# A minibinder for the RNase III domain of Symbiobacterium thermophilum

The site on this ribonuclease 3 domain posed a problem of mixed chemistry. Its helices displayed leucines, valines and aromatic rings, while charged side chains and a loop with exposed backbone lay around them. A binder had to cover the greasy surface without depriving the polar groups of partners. All structures and binding effects here are model predictions, not experimental findings.

Target sequence: RAWCAEALGYEFRDESLLLEALTHTTYANEHPRARANERLEFLGDSVLGMVIAAHLYERYPDLPEGELTKIRAAVVCEPSLAERARVLGIGRHMRFGRGEAVSGRDRDSTLSDAFEAVVGALYLDGG

Starting binder sequence: LRFASEEARRRNEAQARETYRRLDDIAENGDGSDADLAAIADALKGLEPVTIMVMLRDLRRARQ

The predicted pose of the binder on its target:
């Protein structure tokens, strides 16, 4: 899609991964062949955390584990990821069930989950 | 990575490079204070998904 090229700057080999990442569970509940983004979110959370942790570990060898954990938590917290998702316009391109389509596009939890799911999709497609 | 364009590649790689520069500056000049930890987190909060993938690529290259 044009949004993917302009906003993400990436061209998916398997576009079904991006579509899955943008699929809210309410949509999947109404469309039996669609898969919700929850498993991609799970994967993307780990990918995001690992990349951040590895770069912190390399650059700050004298910081204790507790401080590294605080930094990672602040970076990957729901409000932080939701804000990035809003800047990218993720909510406008997600698929929602009928009852959720009006309010869910701007909900922090929904946007944060989708951000991580997009990371998971990128990992599978190119990572 | 399958960047959509050369401009997209330059943009995401520039974001990664700027992020590394900010982290390296704090590593050289910081003392581990709460202000430094907040600055590190701030440097990492703005990352786009594809920039995160660039950073993953850079980790892999460092180990090859």
């Amino acid at each position: 899609r044009a949004w993917c090229a302009e906003a993400l700057g990436y061209e998916f080999r398997d576009e079904s991964l991006l579509l899955e990442a943008l699929t809210h569970t309410t949509y999947a509940n109404e469309h039996p062949r669609a898969r919700a983004n929850e498993r991609l979110e799970f994967l993307g959370d780990s990918v995001l955390g690992m990349v951040i942790a590895a770069h912190l570990y390399e650059r700050y060898p004298d910081l204790p584990e507790g401080e590294l954990t605080k930094i990672r938590a602040a970076v990957v917290c729901e409000p932080s990821l939701a804000e990035r998702a809003r800047v990218l316009g993720i909510g406008r391109h997600m698929r929602f069930g009928r009852g959720e389509a009006v309010s869910g596009r701007d909900r922090d939890s929904t946007l944060s989950d989708a951000f991580e799911a997009v990371v998971g999709a990128l990992y599978l497609d190119g990572g | 990575l399958r960047f959509a364009s050369e401009e997209a590649r330059r943009r995401n790689e520039a974001q990664a490079r700027e992020t590394y520069r900010r982290l390296d500056d704090i590593a050289e000049n910081g003392d581990g204070s709460d202000a430094d930890l907040a600055a590190i987190a701030d440097a990492l909060k703005g990352l786009e998904p594809v920039t995160i993938m660039v950073m993953l690529r850079d980790l892999r290259r460092a180990r090859q």

The 64-residue binder met the target with three helices and its N-terminal loop. Each mutant was built on the baseline, the best design up to that point, and compared with it.

## The helical contacts and the N-terminal loop

The thing to know about I26S with R60V is that the pair weakened the predicted interaction. Serine sat against target Y60, which isoleucine had only grazed, but valine could not replace the hydrogen bond from binder R60 to the target's G127 backbone. That loss may have mattered, though neither mutation was tested alone.

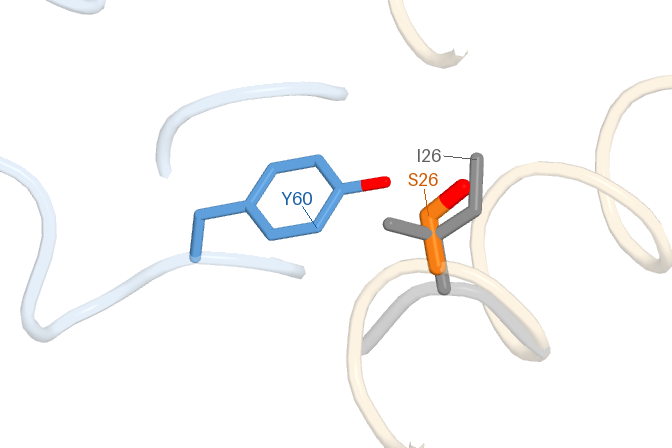
I26S beside target Y60, with the old side chain gray, the new one orange and target residues blue. Each close-up shows one of several predicted models, with close polar atoms joined by dashes; the text goes by what most predictions agree on, which may be fewer bonds.

The L1Y/A27N mutant was predicted to bind far less tightly than the baseline. Tyrosine added contact with target Y10 and G126, and asparagine still touched target Y60, so the contacts did not explain the drop. Asparagine's weaker preference for helices was one possible cost.

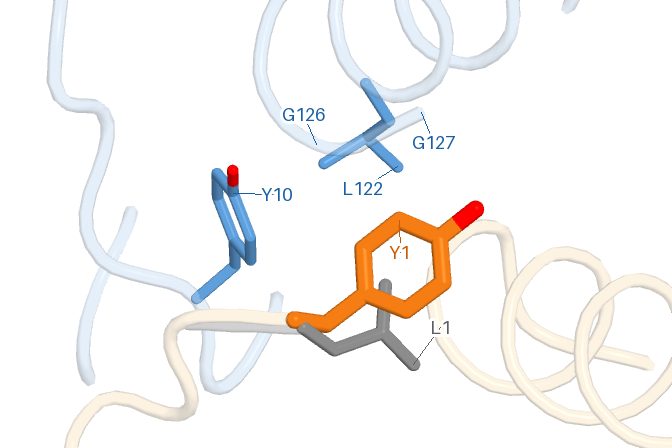
L1Y with target Y10, L122, G126 and G127.

Modelled binding deteriorated after L44W and I52L. In the binder's second helix, tryptophan gave up target L56 for target I52 and H55, while keeping V75. In the third, the new leucine held target L48 but lost V51 and F115. The large indole may have disturbed a close fit.

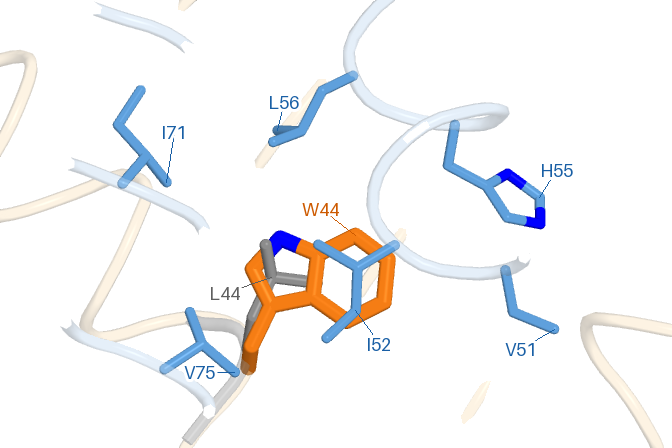
L44W with target V51, I52, H55, L56, I71 and V75.

R2M with M55Y greatly weakened the predicted interaction. Methionine kept the loop's backbone hydrogen bond to target E11 but lost R13, while tyrosine retained the contacts with target H55 and added V51. Packing also shifted around target F115, and no single change clearly accounted for the result.

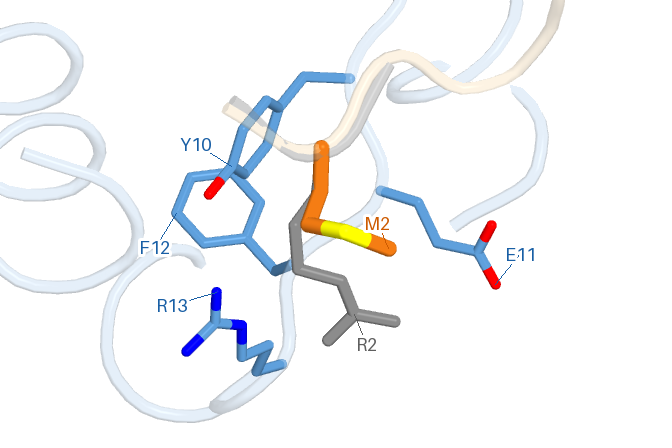
R2M with target Y10, E11, F12 and R13.

## The target's G9 loop and neighboring helices

The A4K mutant was predicted to bind more tightly and became the baseline. Lysine kept target A5 and the backbone hydrogen bond to G9, lost Y10, and formed no salt bridge. Elsewhere, binder R2 gained contact with target E11, and the backbone of binder G46 bonded to target R84. The benefit therefore seemed indirect, perhaps a small reseating of the binder.

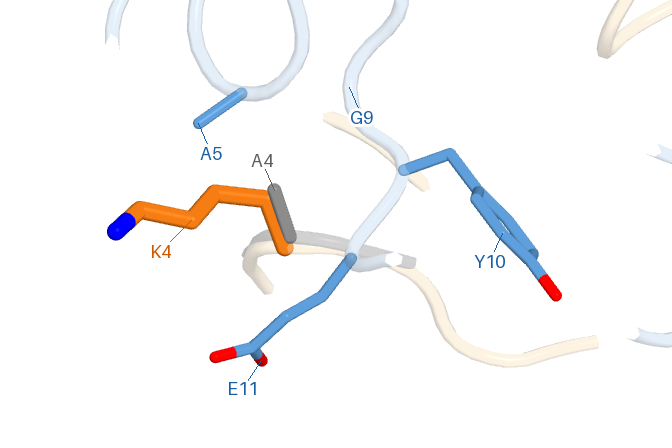
A4K with target A5, G9, Y10 and E11.

Computed binding improved after I52V and L59F, and both were carried forward. In the third helix, the smaller valine kept target L48 and V51 but released F115. Phenylalanine stayed on target A54 and traded V51 and H55 for E58, while binder L56 picked up target M50. Less bulk at one position and more at the other may have let the helix settle better.

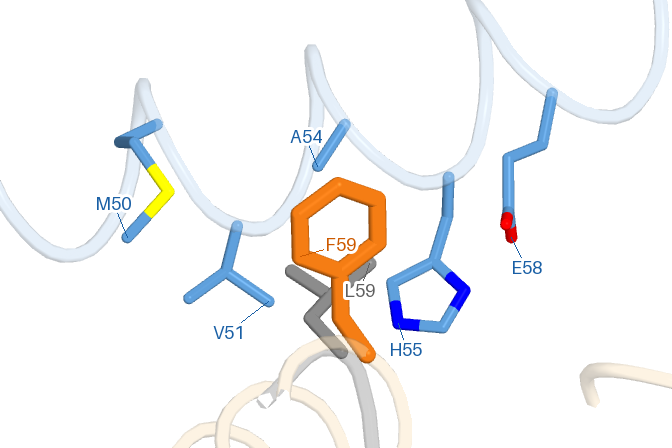
L59F with target M50, V51, A54, H55 and E58.

L1I with K45W left the predicted interaction far weaker, and the complex could not be modelled with confidence. Binder L1 had only brushed target Y10, whereas K45 had lain against target A74 and V75. A rigid indole might not fit where a flexible lysine had, but without a reliable structure this remained a guess.

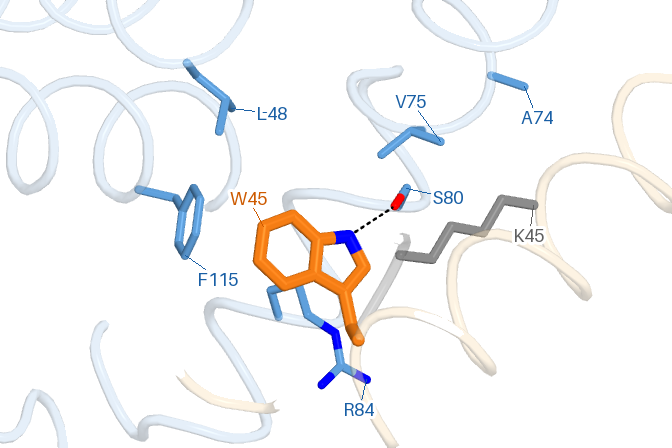
K45W with target L48, A74, V75, S80, R84 and F115.

The E48H mutant was expected to bind about as tightly as the baseline. From the loop before the third helix, histidine kept target L88, reached L8 and hydrogen-bonded to the A7 backbone. Binder P49 lost target L8, so the changes may have cancelled. The glutamate stayed.

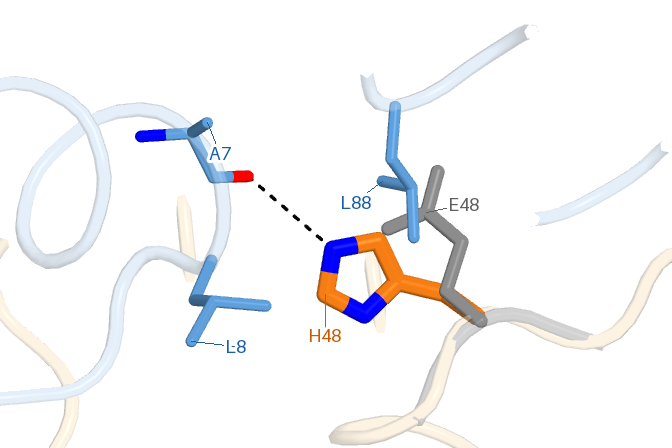
E48H with target A7, L8 and L88.

## Along the polar rim

Predicted binding deteriorated after R2P. Arginine had lain along target Y10, E11 and R13, making an additional hydrogen bond to the E11 backbone. Proline kept only Y10 and the backbone-to-backbone bond. Arginine's reach and hydrogen bonding apparently outweighed any repulsion from target R13.

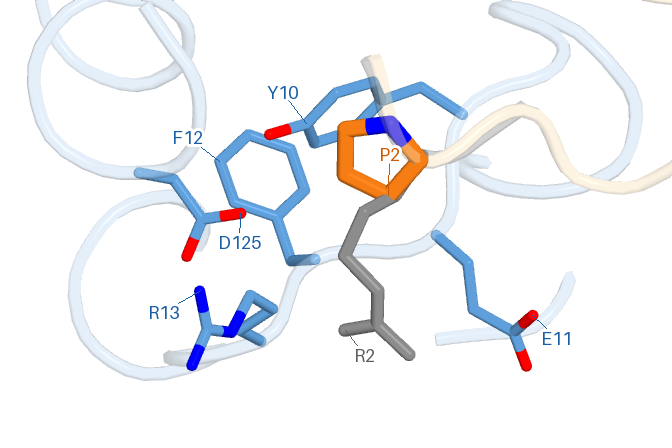
R2P with target Y10, E11, F12, R13 and D125.

A41L with R63N sharply weakened the modelled interaction. Both original residues had made only glancing contact; now leucine pressed against target A74 and V75, and asparagine bonded to target E58. Yet binder L37 lost target E67 and I71, suggesting that the added bulk had levered part of the second helix away.

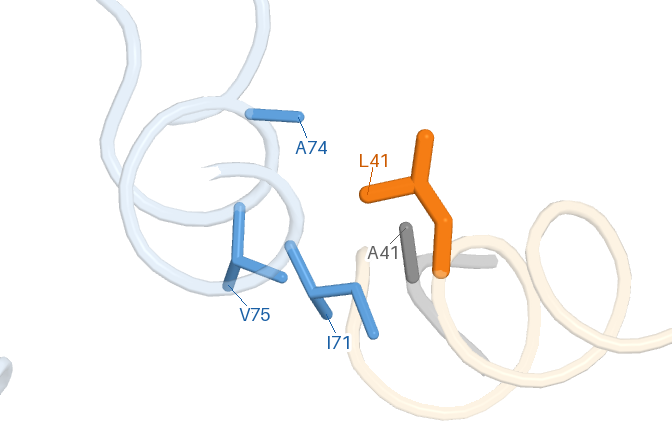
A41L with target I71, A74 and V75.

The R2K/D24N mutant was predicted to bind less tightly. Lysine stayed on target E11 but lost Y10, R13 and the additional hydrogen bond. In the first helix, asparagine reduced the salt bridge with target R59 to a neutral hydrogen bond. Both substitutions were conservative, and either could have been costly.

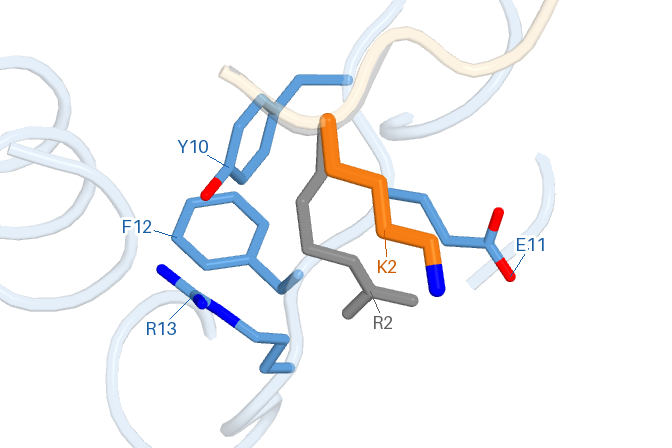
R2K with target Y10, E11, F12 and R13.

Computed binding declined after G46S. Like glycine, serine lay only at the fringe of target R84, and binder P49 even gained target V119. The contacts offered no explanation, although this loop may need a backbone conformation that glycine adopts more easily.

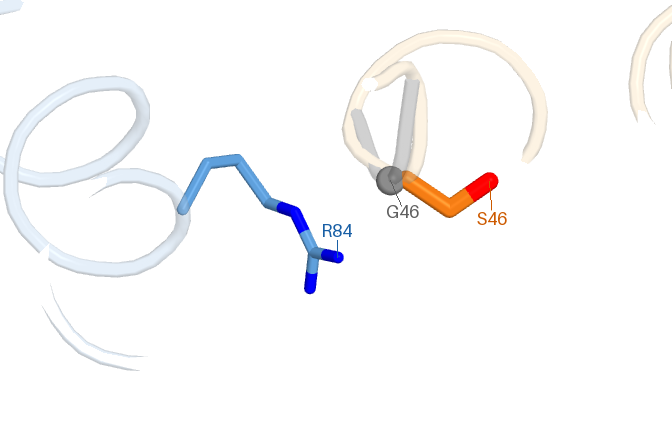
G46S beside target R84.

## The nonpolar surface and its edges

L44Y with F59H greatly weakened the predicted interaction. Tyrosine kept target L56 and V75 and added target I52. Histidine kept target A54 and hydrogen-bonded to E58, while binder L56 lost target M50. Despite several new contacts, placing polar groups where hydrocarbon had been may have carried a desolvation cost.

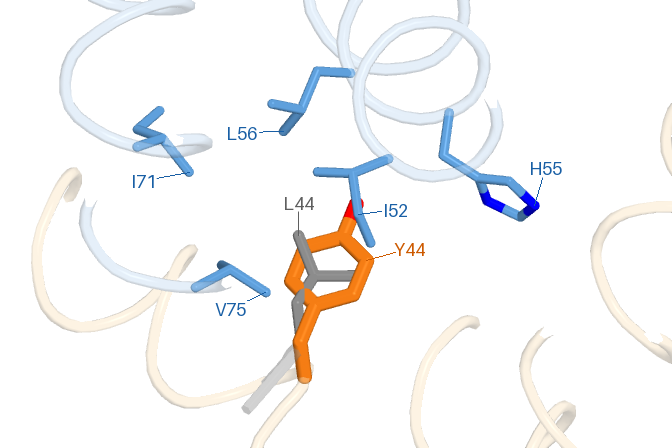
L44Y with target I52, H55, L56, I71 and V75.

The K4L/M53I mutant was expected to bind less tightly. Leucine preserved the backbone bond to target G9 and exchanged A5 for E6, while binder R2 lost its additional bond to target E11. The shorter isoleucine held target L122 and Y123 but no longer reached G127. Either loss could have contributed.

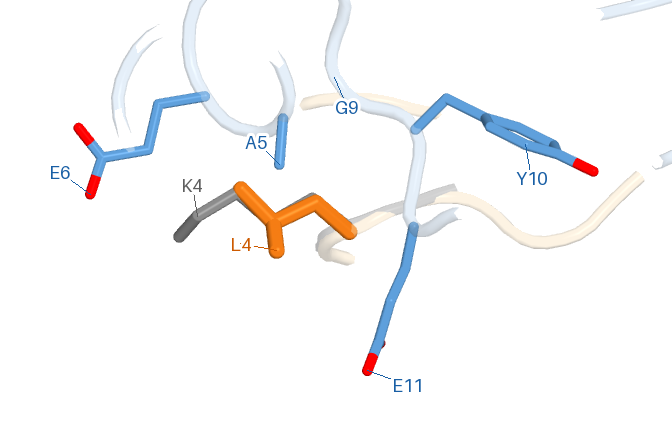
K4L with target A5, E6, G9, Y10 and E11.

Modelled binding deteriorated after L56E. The binder's leucine had touched target M50, V51 and Y123, and glutamate retained only V51. A carboxylate was probably a poor match for this nonpolar patch, where it found no charged partner.

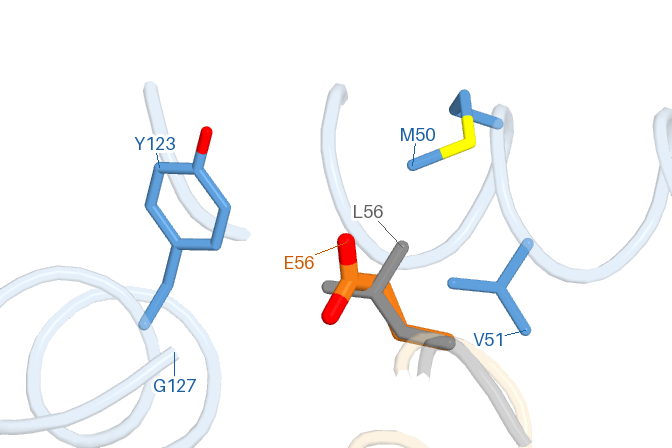
L56E with target M50, V51, Y123 and G127.

I40L with P49A made the predicted interaction much weaker. Leucine preserved the contacts with target Y60 and I71. At the start of the third helix, proline had nestled among target L8, L88, F115 and V118, and alanine kept only F115. The emptied pocket was the likelier cause, though the mutations were not separated.

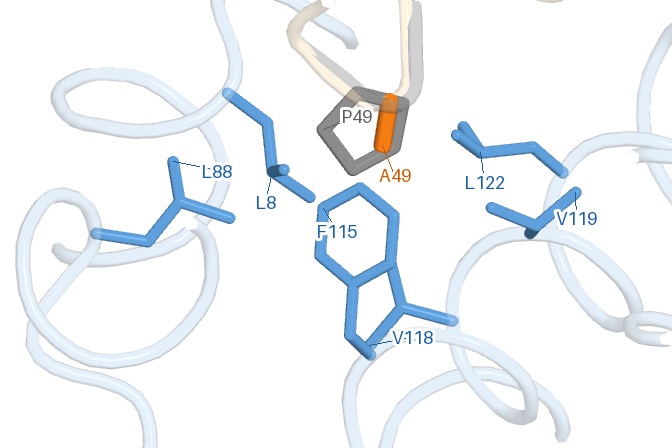
I40L's companion mutation, P49A, with target L8, L88, F115, V118, V119 and L122.

## What this target wants

The best design carried A4K, I52V and L59F, and its interface was predicted with confidence.

Final binder sequence: LRFKSEEARRRNEAQARETYRRLDDIAENGDGSDADLAAIADALKGLEPVTVMVMLRDFRRARQ

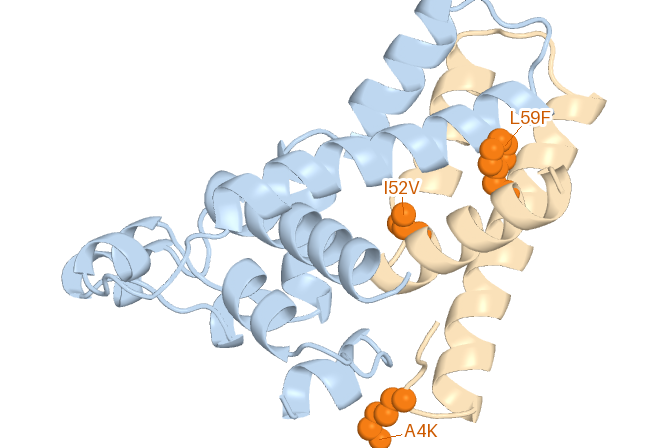
The whole final complex, with the target pale blue, the binder pale orange and side chains that differ from the start as orange spheres.

The predictions favored a closely fitted nonpolar core. On the binder's third helix, that meant P49 in the target's L8/L88/F115/V118 pocket, leucine at 56, methionine at 53, and valine at 52 paired with phenylalanine at 59. The second helix supplied aliphatic L37, I40 and L44, with a small A41 and a flexible K45.

Around that core, the models preferred binder R2 and K4 along the target's G9–E11 backbone, D24 opposite target R59, R60 near target G127, and glycine at 46. Glutamate and histidine served about equally at 48.

The predictions argued against a carboxylate at binder position 56, proline at 2 and serine at 46. More tentatively, since the evidence came from double mutants, they disfavored aromatics at 44 or 45, added bulk at 41 and alanine at 49. Extra contacts alone were a poor guide to predicted binding.